# Antibody substitutions against a bacterial DUF2442 domain-containing protein

Target, a DUF2442 domain-containing protein: MESVIQVLPKDNYKLELWFDTGEHRLFDMSPYLNKGVFIKLKDRALFDQAYVGLGTVCWPGELDVAPETLYDRSTALG

Starting antibody Fv: VH: QVQLKESGPGLVAPSQSLSITCTVSGLSLTKYIDNWVRQPPGKGLEWLGMIFLDGVELYNSTLKSRLSISKDNSKSQIFLKMNSLQTIDDARYYCVRMHLKLRAFAYWGQGTLVTVSA VL: QAVVTQESALTTSPGETVTLTCRSSTGTAAMLSNANWVQEKPDHLFTGLIGAASNRVPGVPARFSGSLIGDKAALTITGAQTEDEAIYFCALQINNLWVFGGGTKLTVL

Here is the predicted structure of the unmutated complex.
Amino acid sequence: MESVIQVLPKDNYKLELWFDTGEHRLFDMSPYLNKGVFIKLKDRALFDQAYVGLGTVCWPGELDVAPETLYDRSTALG
Amino acid sequence: QVQLKESGPGLVAPSQSLSITCTVSGLSLTKYIDNWVRQPPGKGLEWLGMIFLDGVELYNSTLKSRLSISKDNSKSQIFLKMNSLQTIDDARYYCVRMHLKLRAFAYWGQGTLVTVSA
Amino acid sequence: QAVVTQESALTTSPGETVTLTCRSSTGTAAMLSNANWVQEKPDHLFTGLIGAASNRVPGVPARFSGSLIGDKAALTITGAQTEDEAIYFCALQINNLWVFGGGTKLTVL
């Protein structure tokens, strides 16, 4: 399972991700922002607090994304 | 196996710029992220920033406006530039290679002392 | 402004087990999962010990282990030796930036 090692929140609810494979990928969080607890992430101040925990992307308030979703639904950047 | 060595100016006048070169030797069998860290005399460590394999840079937010990290893969060198030095910037400066998969600051250079004096 | 806190000093004896701790003012268990431990010996000799809370760097003696205990990252030295007398720094990744603790001076008598 590919693990996230670094995240950088970007404009338009995008996340730059680096994986333990050395891959640099872009993930679009916007399709998930109307689903359940993820509605909170529409707040840019909260979204910008994205951090890496347990090999995936987390936010304060026990919000996280499944690591396989991040890898499978992201696109390569380099 | 992997060895890092910093080379810097030693003395820098106030308000001038600092340039340090880290030269890496030995075979890197794993992917990595290179970092700069400093230790002021008698104090703890302060992370300055890092550069990924693809060249993307991240910086300590309080120092970001004064820092630039770059690299030359063909020479196995990583560079630190810091502008507008003051005496608060007195420190031993280290390059540190982070083992990507272990997420560890595994390999440290011996550091180079930088003193800012009038 | 997160602060990373470590014991300032600890004393142990050869053969004893000692545990050093590391926490942040804003830390959650997830934030601690990136914890690093680094050893400083004279003169300015730094060696990485542990990454990702528990991953030992190749070549580091097996007596060094990392773990998470409650809201803290921990470095345990099982069977301390006189050469383990050193300063030990932890580093945590907070808001995607690395922050080092103040270091723990370990004395082995």

The target site includes strand residues Ile5 to Pro9, Trp18, Gly22, His24 and Tyr51 to Gly53, with loop residues Val4, Asp20, Thr21, Ala50, Leu54 and Gly55. Antibody residues are marked HC (heavy chain) or LC (light chain) and numbered sequentially along each chain.

Every structure and binding effect here comes from computation, not experiment. Each mutant is compared with the template, the best design so far. The first template is the starting antibody, which has no reliable placement on the target.

## LC Asn96Tyr

Q: Is LC Asn96Tyr predicted to be beneficial, detrimental or neutral?

A: Detrimental. A small amide in CDR-L3 becomes a bulky aromatic group. Neither version docks reliably, so contacts cannot explain the result. The template stays.

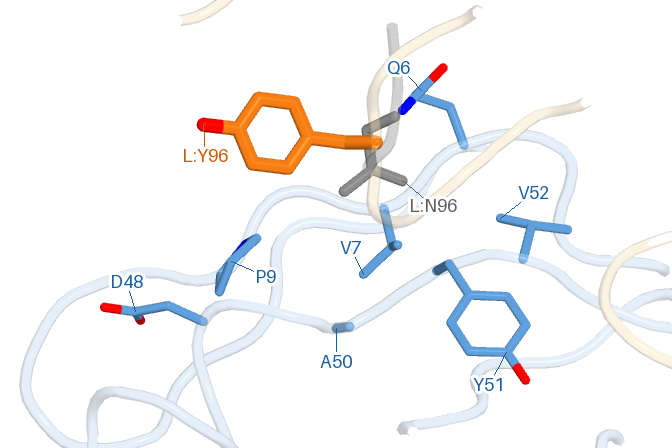
LC Asn96Tyr near target Gln6, Val7 and Ala50, with the old side chain gray, the new one orange and target residues blue. Throughout, dashed lines are the polar contacts of just the one model drawn; the text follows the consensus of the predictions, so the two can differ.

## HC Asp54Thr

Q: Does predicted binding rise after HC Asp54Thr?

A: No, it falls. This CDR-H2 position loses its negative charge and gains a branched side chain, but the placement is too uncertain to identify a partner. Aspartate is retained.

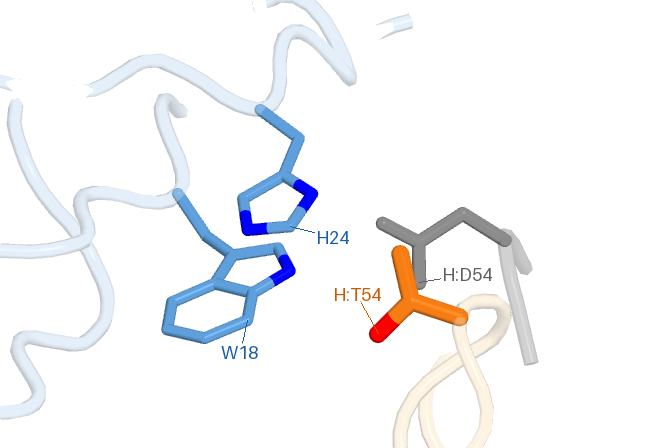
HC Asp54Thr with target Trp18 and His24.

## HC Asp54Gly, HC Leu100Val and HC Arg103Lys

Q: Would these substitutions make a stronger or weaker predicted binder?

A: Weaker. They remove a side chain from CDR-H2 and shorten two in CDR-H3. With simultaneous changes and no dependable structure, the cause is unresolved. None is kept.

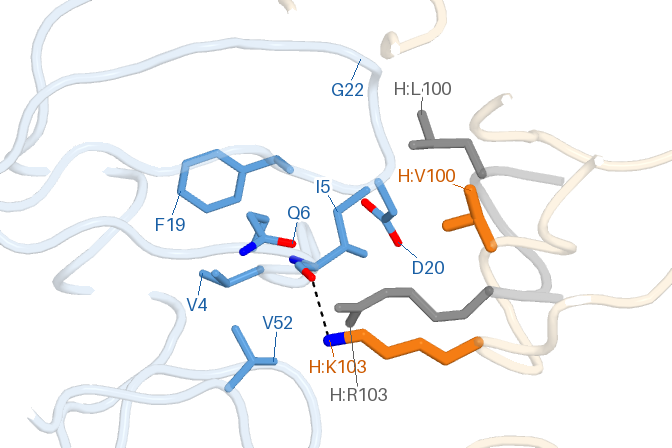
HC Leu100Val and HC Arg103Lys with target Ile5, Asp20 and Val52.

## HC Lys31Tyr

Q: Which prediction fits HC Lys31Tyr: beneficial, detrimental or neutral?

A: Detrimental. An aromatic ring replaces a flexible, positive side chain in CDR-H1. The antibody still lacks a settled position from which to read contacts, and lysine stays.

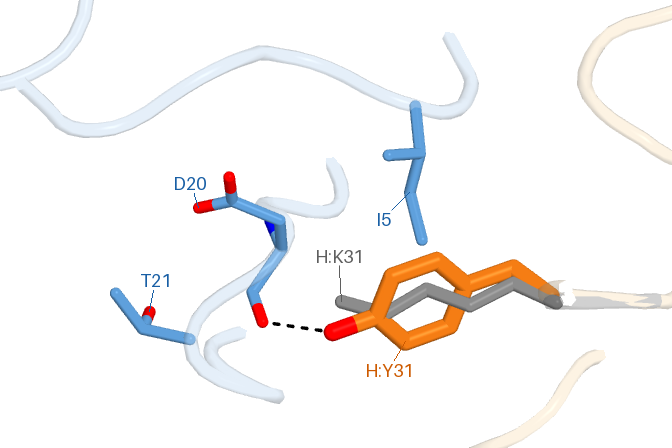
HC Lys31Tyr near target Ile5, Asp20 and Thr21, with the old binder overlaid on the new pose.

## HC Asp54Ser

Q: Is binding expected to rise after HC Asp54Ser?

A: No, it falls. Serine, like threonine, offers a hydroxyl in place of the carboxylate. The shared result suggests that the acidic group matters, although no trustworthy contacts show why. The template is unchanged.

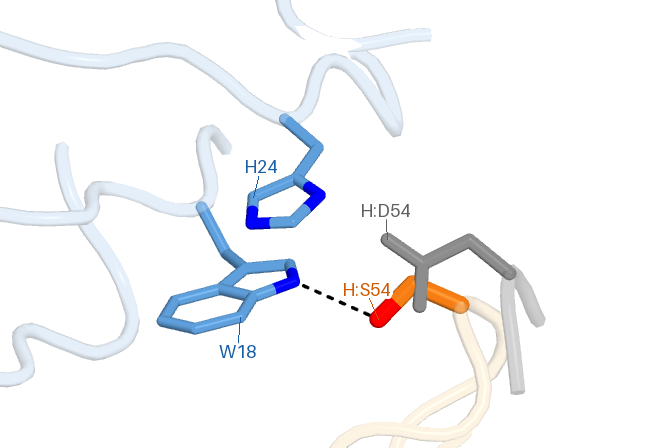
HC Asp54Ser with target Trp18 and His24.

## HC Val56Thr

Q: If HC Val56Thr were made, would modelled binding be stronger or weaker?

A: Stronger. The antibody now takes a credible position, with this CDR-H2 threonine resting against target Trp18. Threonine resembles valine in shape but exchanges a methyl for a hydroxyl, so a partly polar group may suit this patch better. This mutant becomes the template.

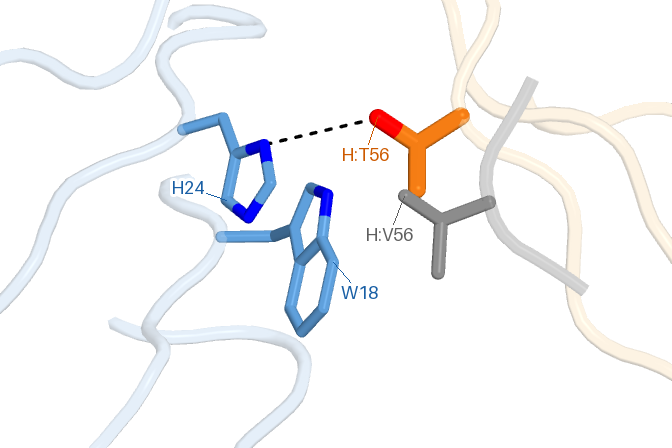
HC Val56Thr with target Trp18 and His24.

## HC Lys31Val

Q: Is the computed effect of HC Lys31Val beneficial, detrimental or neutral?

A: Roughly neutral. Valine preserves lysine's packing against target Thr21 but loses the hydrogen bond to its backbone. HC Arg103 also loses its hydrogen bond to the backbone of target Ile5. These bonds appear dispensable here. The template keeps lysine.

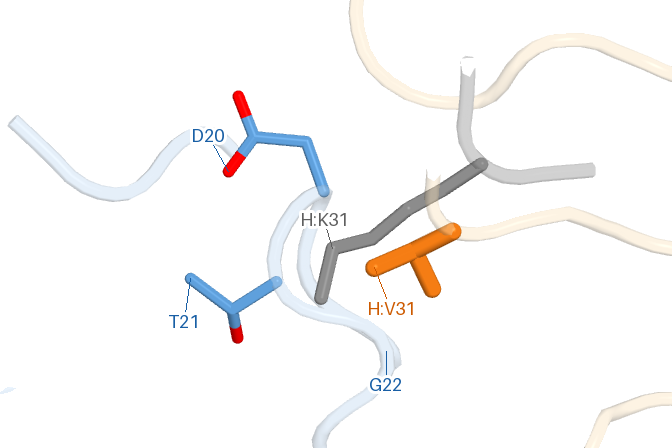
HC Lys31Val with target Asp20, Thr21 and Gly22.

## HC Thr56Leu, HC Leu100Ala and LC Ser33Thr

Q: Does predicted binding rise with this combination?

A: No, it falls. In the template, HC Thr56 meets target Trp18, HC Leu100 lies against target Ile5 and Asp20, and LC Ser33 in CDR-L1 hydrogen-bonds to the backbone of target Val52. The mutant alters all these positions and no longer docks reliably. No single substitution can be blamed, and none is kept.

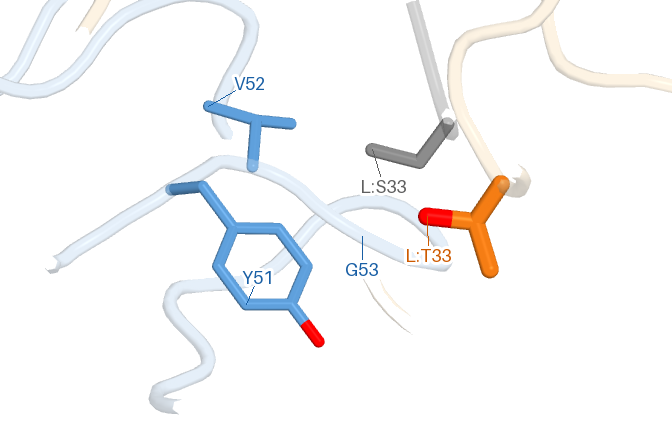
LC Ser33Thr with target Tyr51, Val52 and Gly53.

## HC Ile33Leu

Q: Would HC Ile33Leu give a stronger or weaker predicted binder?

A: Neither; it is comparable to before. Isoleucine in CDR-H1 only grazes target Ile5, whereas leucine, branching farther from the backbone, sits against it. The fuller hydrophobic contact brings no clear gain, so isoleucine stays.

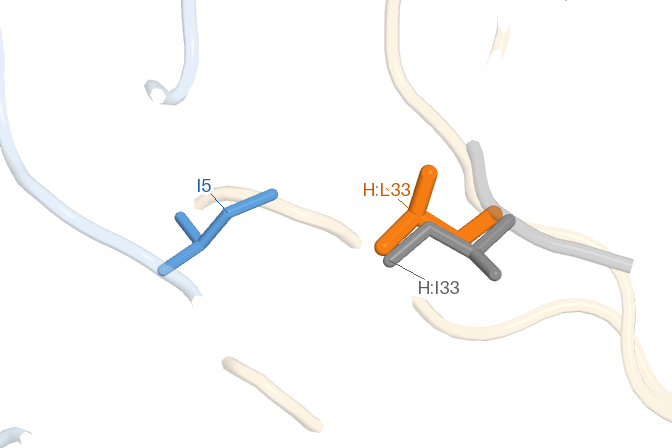
HC Ile33Leu with target Ile5.

## HC Leu100Ala

Q: Is HC Leu100Ala alone predicted to be beneficial, detrimental or neutral?

A: Beneficial. Leucine in CDR-H3 contacts target Ile5 and Asp20, while alanine just brushes Ile5. Elsewhere, HC Ile33 gains packing against target Ile5, and HC Arg103 against target Val52. HC Lys101 stops packing against target Asp20, and hydrogen bonds from HC Lys31 to target Thr21 and from LC Asn96 to target Gln6 disappear.

The smaller side chain may let neighbouring residues settle more comfortably, outweighing those losses. This mutant becomes the template, showing that an unfavorable combination can hide a useful substitution.

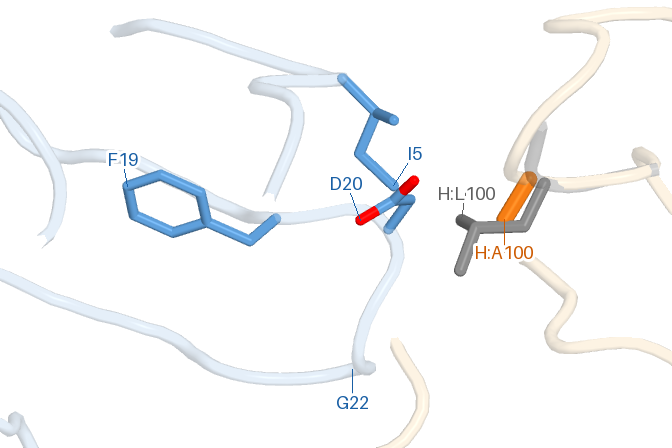
HC Leu100Ala with target Ile5, Phe19 and Asp20.

## HC Lys31Arg

Q: Does computed binding rise after HC Lys31Arg?

A: No, it falls. Arginine keeps the packing against target Thr21 and adds hydrogen bonds to the backbones of target Asp20 and Thr21. However, HC Lys101 loses its salt bridge with that aspartate, which may cost more than the new bonds return. Lysine stays.

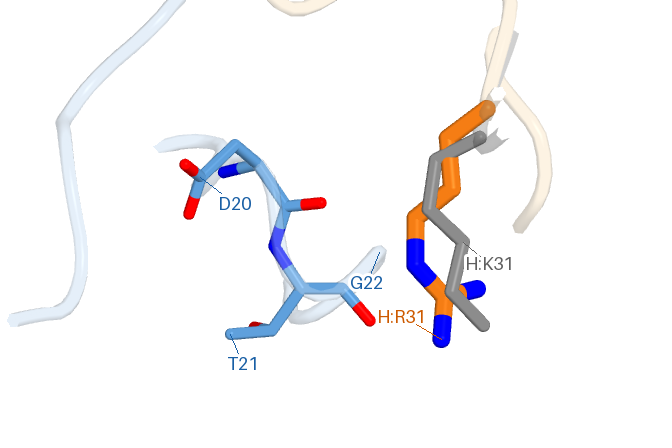
HC Lys31Arg with target Asp20, Thr21 and Gly22.

## LC Met31Gly

Q: With LC Met31Gly, would you expect a stronger or weaker binder?

A: Stronger, as modelled. Neither residue at this CDR-L1 position touches the target consistently, so direct contacts do not explain the gain. Glycine's backbone freedom might help the loop adjust. The substitution joins the template.

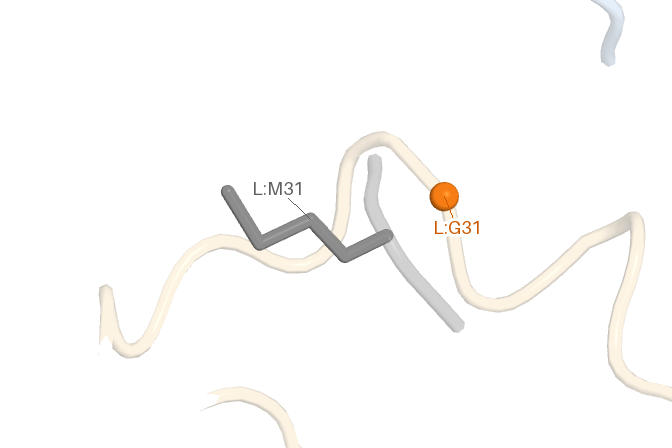
LC Met31Gly, with no target residue near enough to draw.

## HC Phe52Pro

Q: Which prediction fits HC Phe52Pro: beneficial, detrimental or neutral?

A: Strongly detrimental. The CDR-H2 phenylalanine lies against target Gln6 and Trp18, whereas proline scarcely reaches Gln6. The antibody shifts, separating HC Asp54 from target His24 and HC Lys31 from target Thr21. New contacts with target Gly22, Gln6 and Tyr51 apparently cannot compensate. Both the lost aromatic surface and proline's rigid backbone could contribute. Phenylalanine is retained.

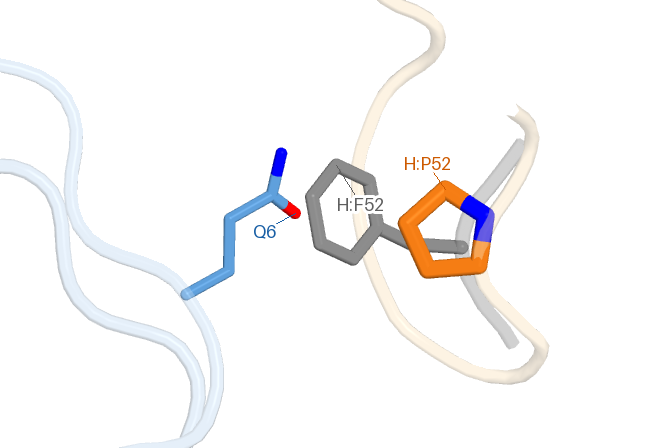
HC Phe52Pro near target Gln6, with the old binder overlaid on the new pose.

## HC Thr56Ile, HC Arg103Asn and LC Ala30Gly

Q: Does predicted binding rise after these substitutions?

A: No, it falls sharply. In the current template, HC Thr56 touches target Trp18 and His24 and hydrogen-bonds to the histidine. HC Arg103 rests against target Ile5 and Val52, and LC Ala30 against target Tyr51. The mutant has no dependable placement. Losing the hydroxyl, shortening the arginine or removing the methyl could each matter. The template stays.

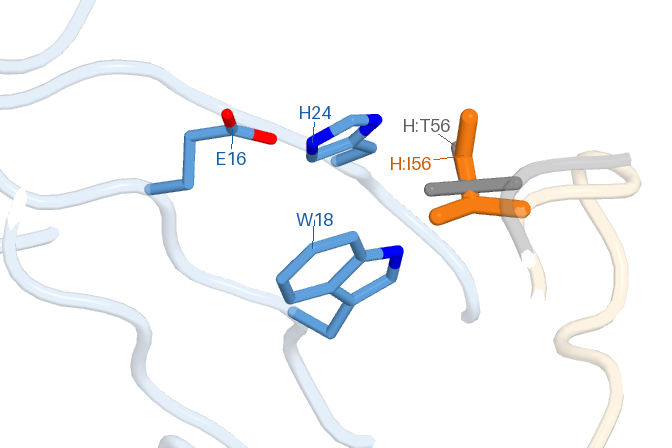
HC Thr56Ile with target Glu16, Trp18 and His24.

## HC Asp54Asn

Q: Would HC Asp54Asn make modelled binding stronger or weaker?

A: Much weaker. Aspartate contacts and hydrogen-bonds to target His24. Asparagine instead bonds to the backbone of target Thr21 and Gly22 as the antibody shifts. HC Lys31 gains a salt bridge with target Asp20, but HC Phe52 trades target Gln6 for Ile5, and HC Thr56 leaves target Trp18.

Since even this similarly sized amide fares poorly, as serine and threonine do, the carboxylate probably helps anchor CDR-H2. Aspartate stays.

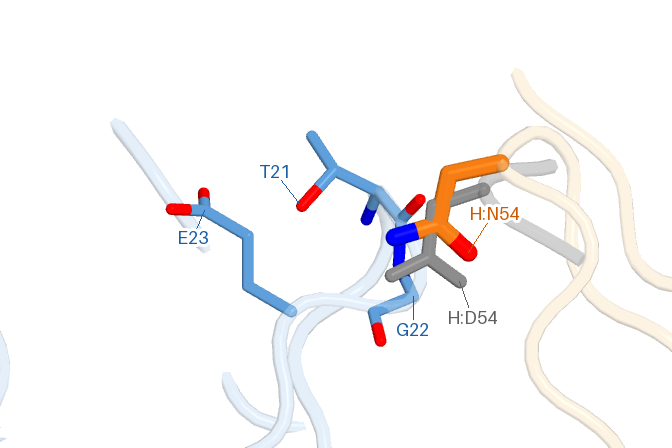
HC Asp54Asn near target Thr21, Gly22 and Glu23, with the old binder overlaid on the new pose.

## HC Lys31Val, HC Ile33Val and LC Ser33Asp

Q: Is this combination predicted to be beneficial, detrimental or neutral?

A: Beneficial. HC Val31 touches target Asp20 as well as Thr21, while the shorter HC Val33 makes only glancing contact with target Ile5. Where LC Ser33 bonds to the backbone of target Val52, aspartate bonds to that of Leu54 and packs against target Gly53 and Leu54.

HC Lys101 also regains packing against target Asp20, and LC Asn96 adds a hydrogen bond to the backbone of target Val7. The gain cannot be assigned to one substitution, and all three are kept.

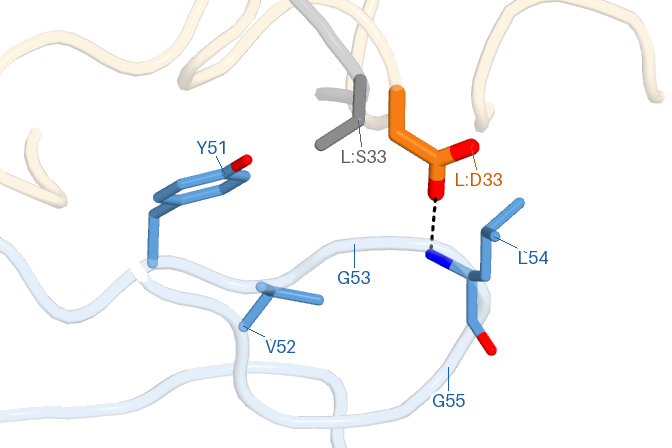
LC Ser33Asp with target Val52, Gly53 and Leu54.

## The resulting design

The best design carries HC Lys31Val, Ile33Val, Val56Thr and Leu100Ala, with LC Met31Gly and Ser33Asp. Its predicted binding is far better than that of the starting antibody, and its interface is modelled with confidence.

Final antibody Fv: VH: QVQLKESGPGLVAPSQSLSITCTVSGLSLTVYVDNWVRQPPGKGLEWLGMIFLDGTELYNSTLKSRLSISKDNSKSQIFLKMNSLQTIDDARYYCVRMHAKLRAFAYWGQGTLVTVSA VL: QAVVTQESALTTSPGETVTLTCRSSTGTAAGLDNANWVQEKPDHLFTGLIGAASNRVPGVPARFSGSLIGDKAALTITGAQTEDEAIYFCALQINNLWVFGGGTKLTVL

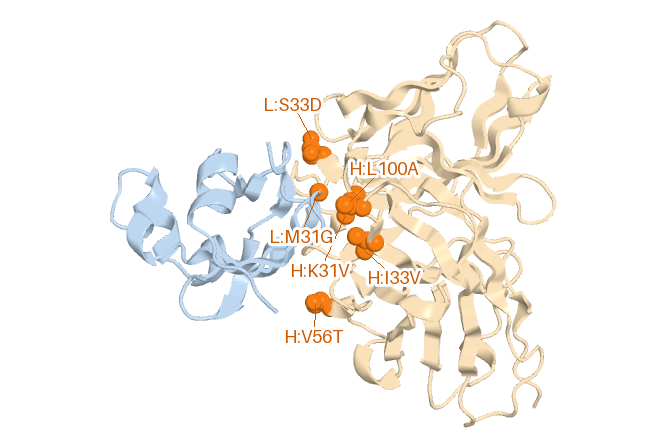
The final complex, with the target pale blue, the binder pale orange and side chains that differ from the start as orange spheres.

## What this target wants from a binder

The predictions favor a CDR-H2 fitted to target Gln6, Trp18 and His24: an aromatic ring at HC 52, a carboxylate at HC 54 and a small hydroxyl-bearing side chain at HC 56. HC Met50 and HC Leu58 add nonpolar packing against target Gln6.

Around target Ile5, Asp20 and Thr21, they favor a small residue at HC 100, a positive HC Lys101 for the salt bridge and the long HC Arg103 for packing. Valine is accommodated at HC 31 and HC 33.

In the light chain, the amides LC Gln93 and LC Asn96 supply hydrogen bonds around target Gln6, Val7 and Ala50. LC Ala30 meets target Tyr51, LC Asp33 engages target Gly53 and Leu54, and glycine is preferred to methionine at LC 31.

The predictions argue against proline at HC 52, neutral replacements at HC 54, and tyrosine or arginine at HC 31. Purely hydrophobic residues at HC 56 also look unfavorable, although leucine and isoleucine appear only in combinations. Weigh any new hydrogen bond against the contacts it displaces.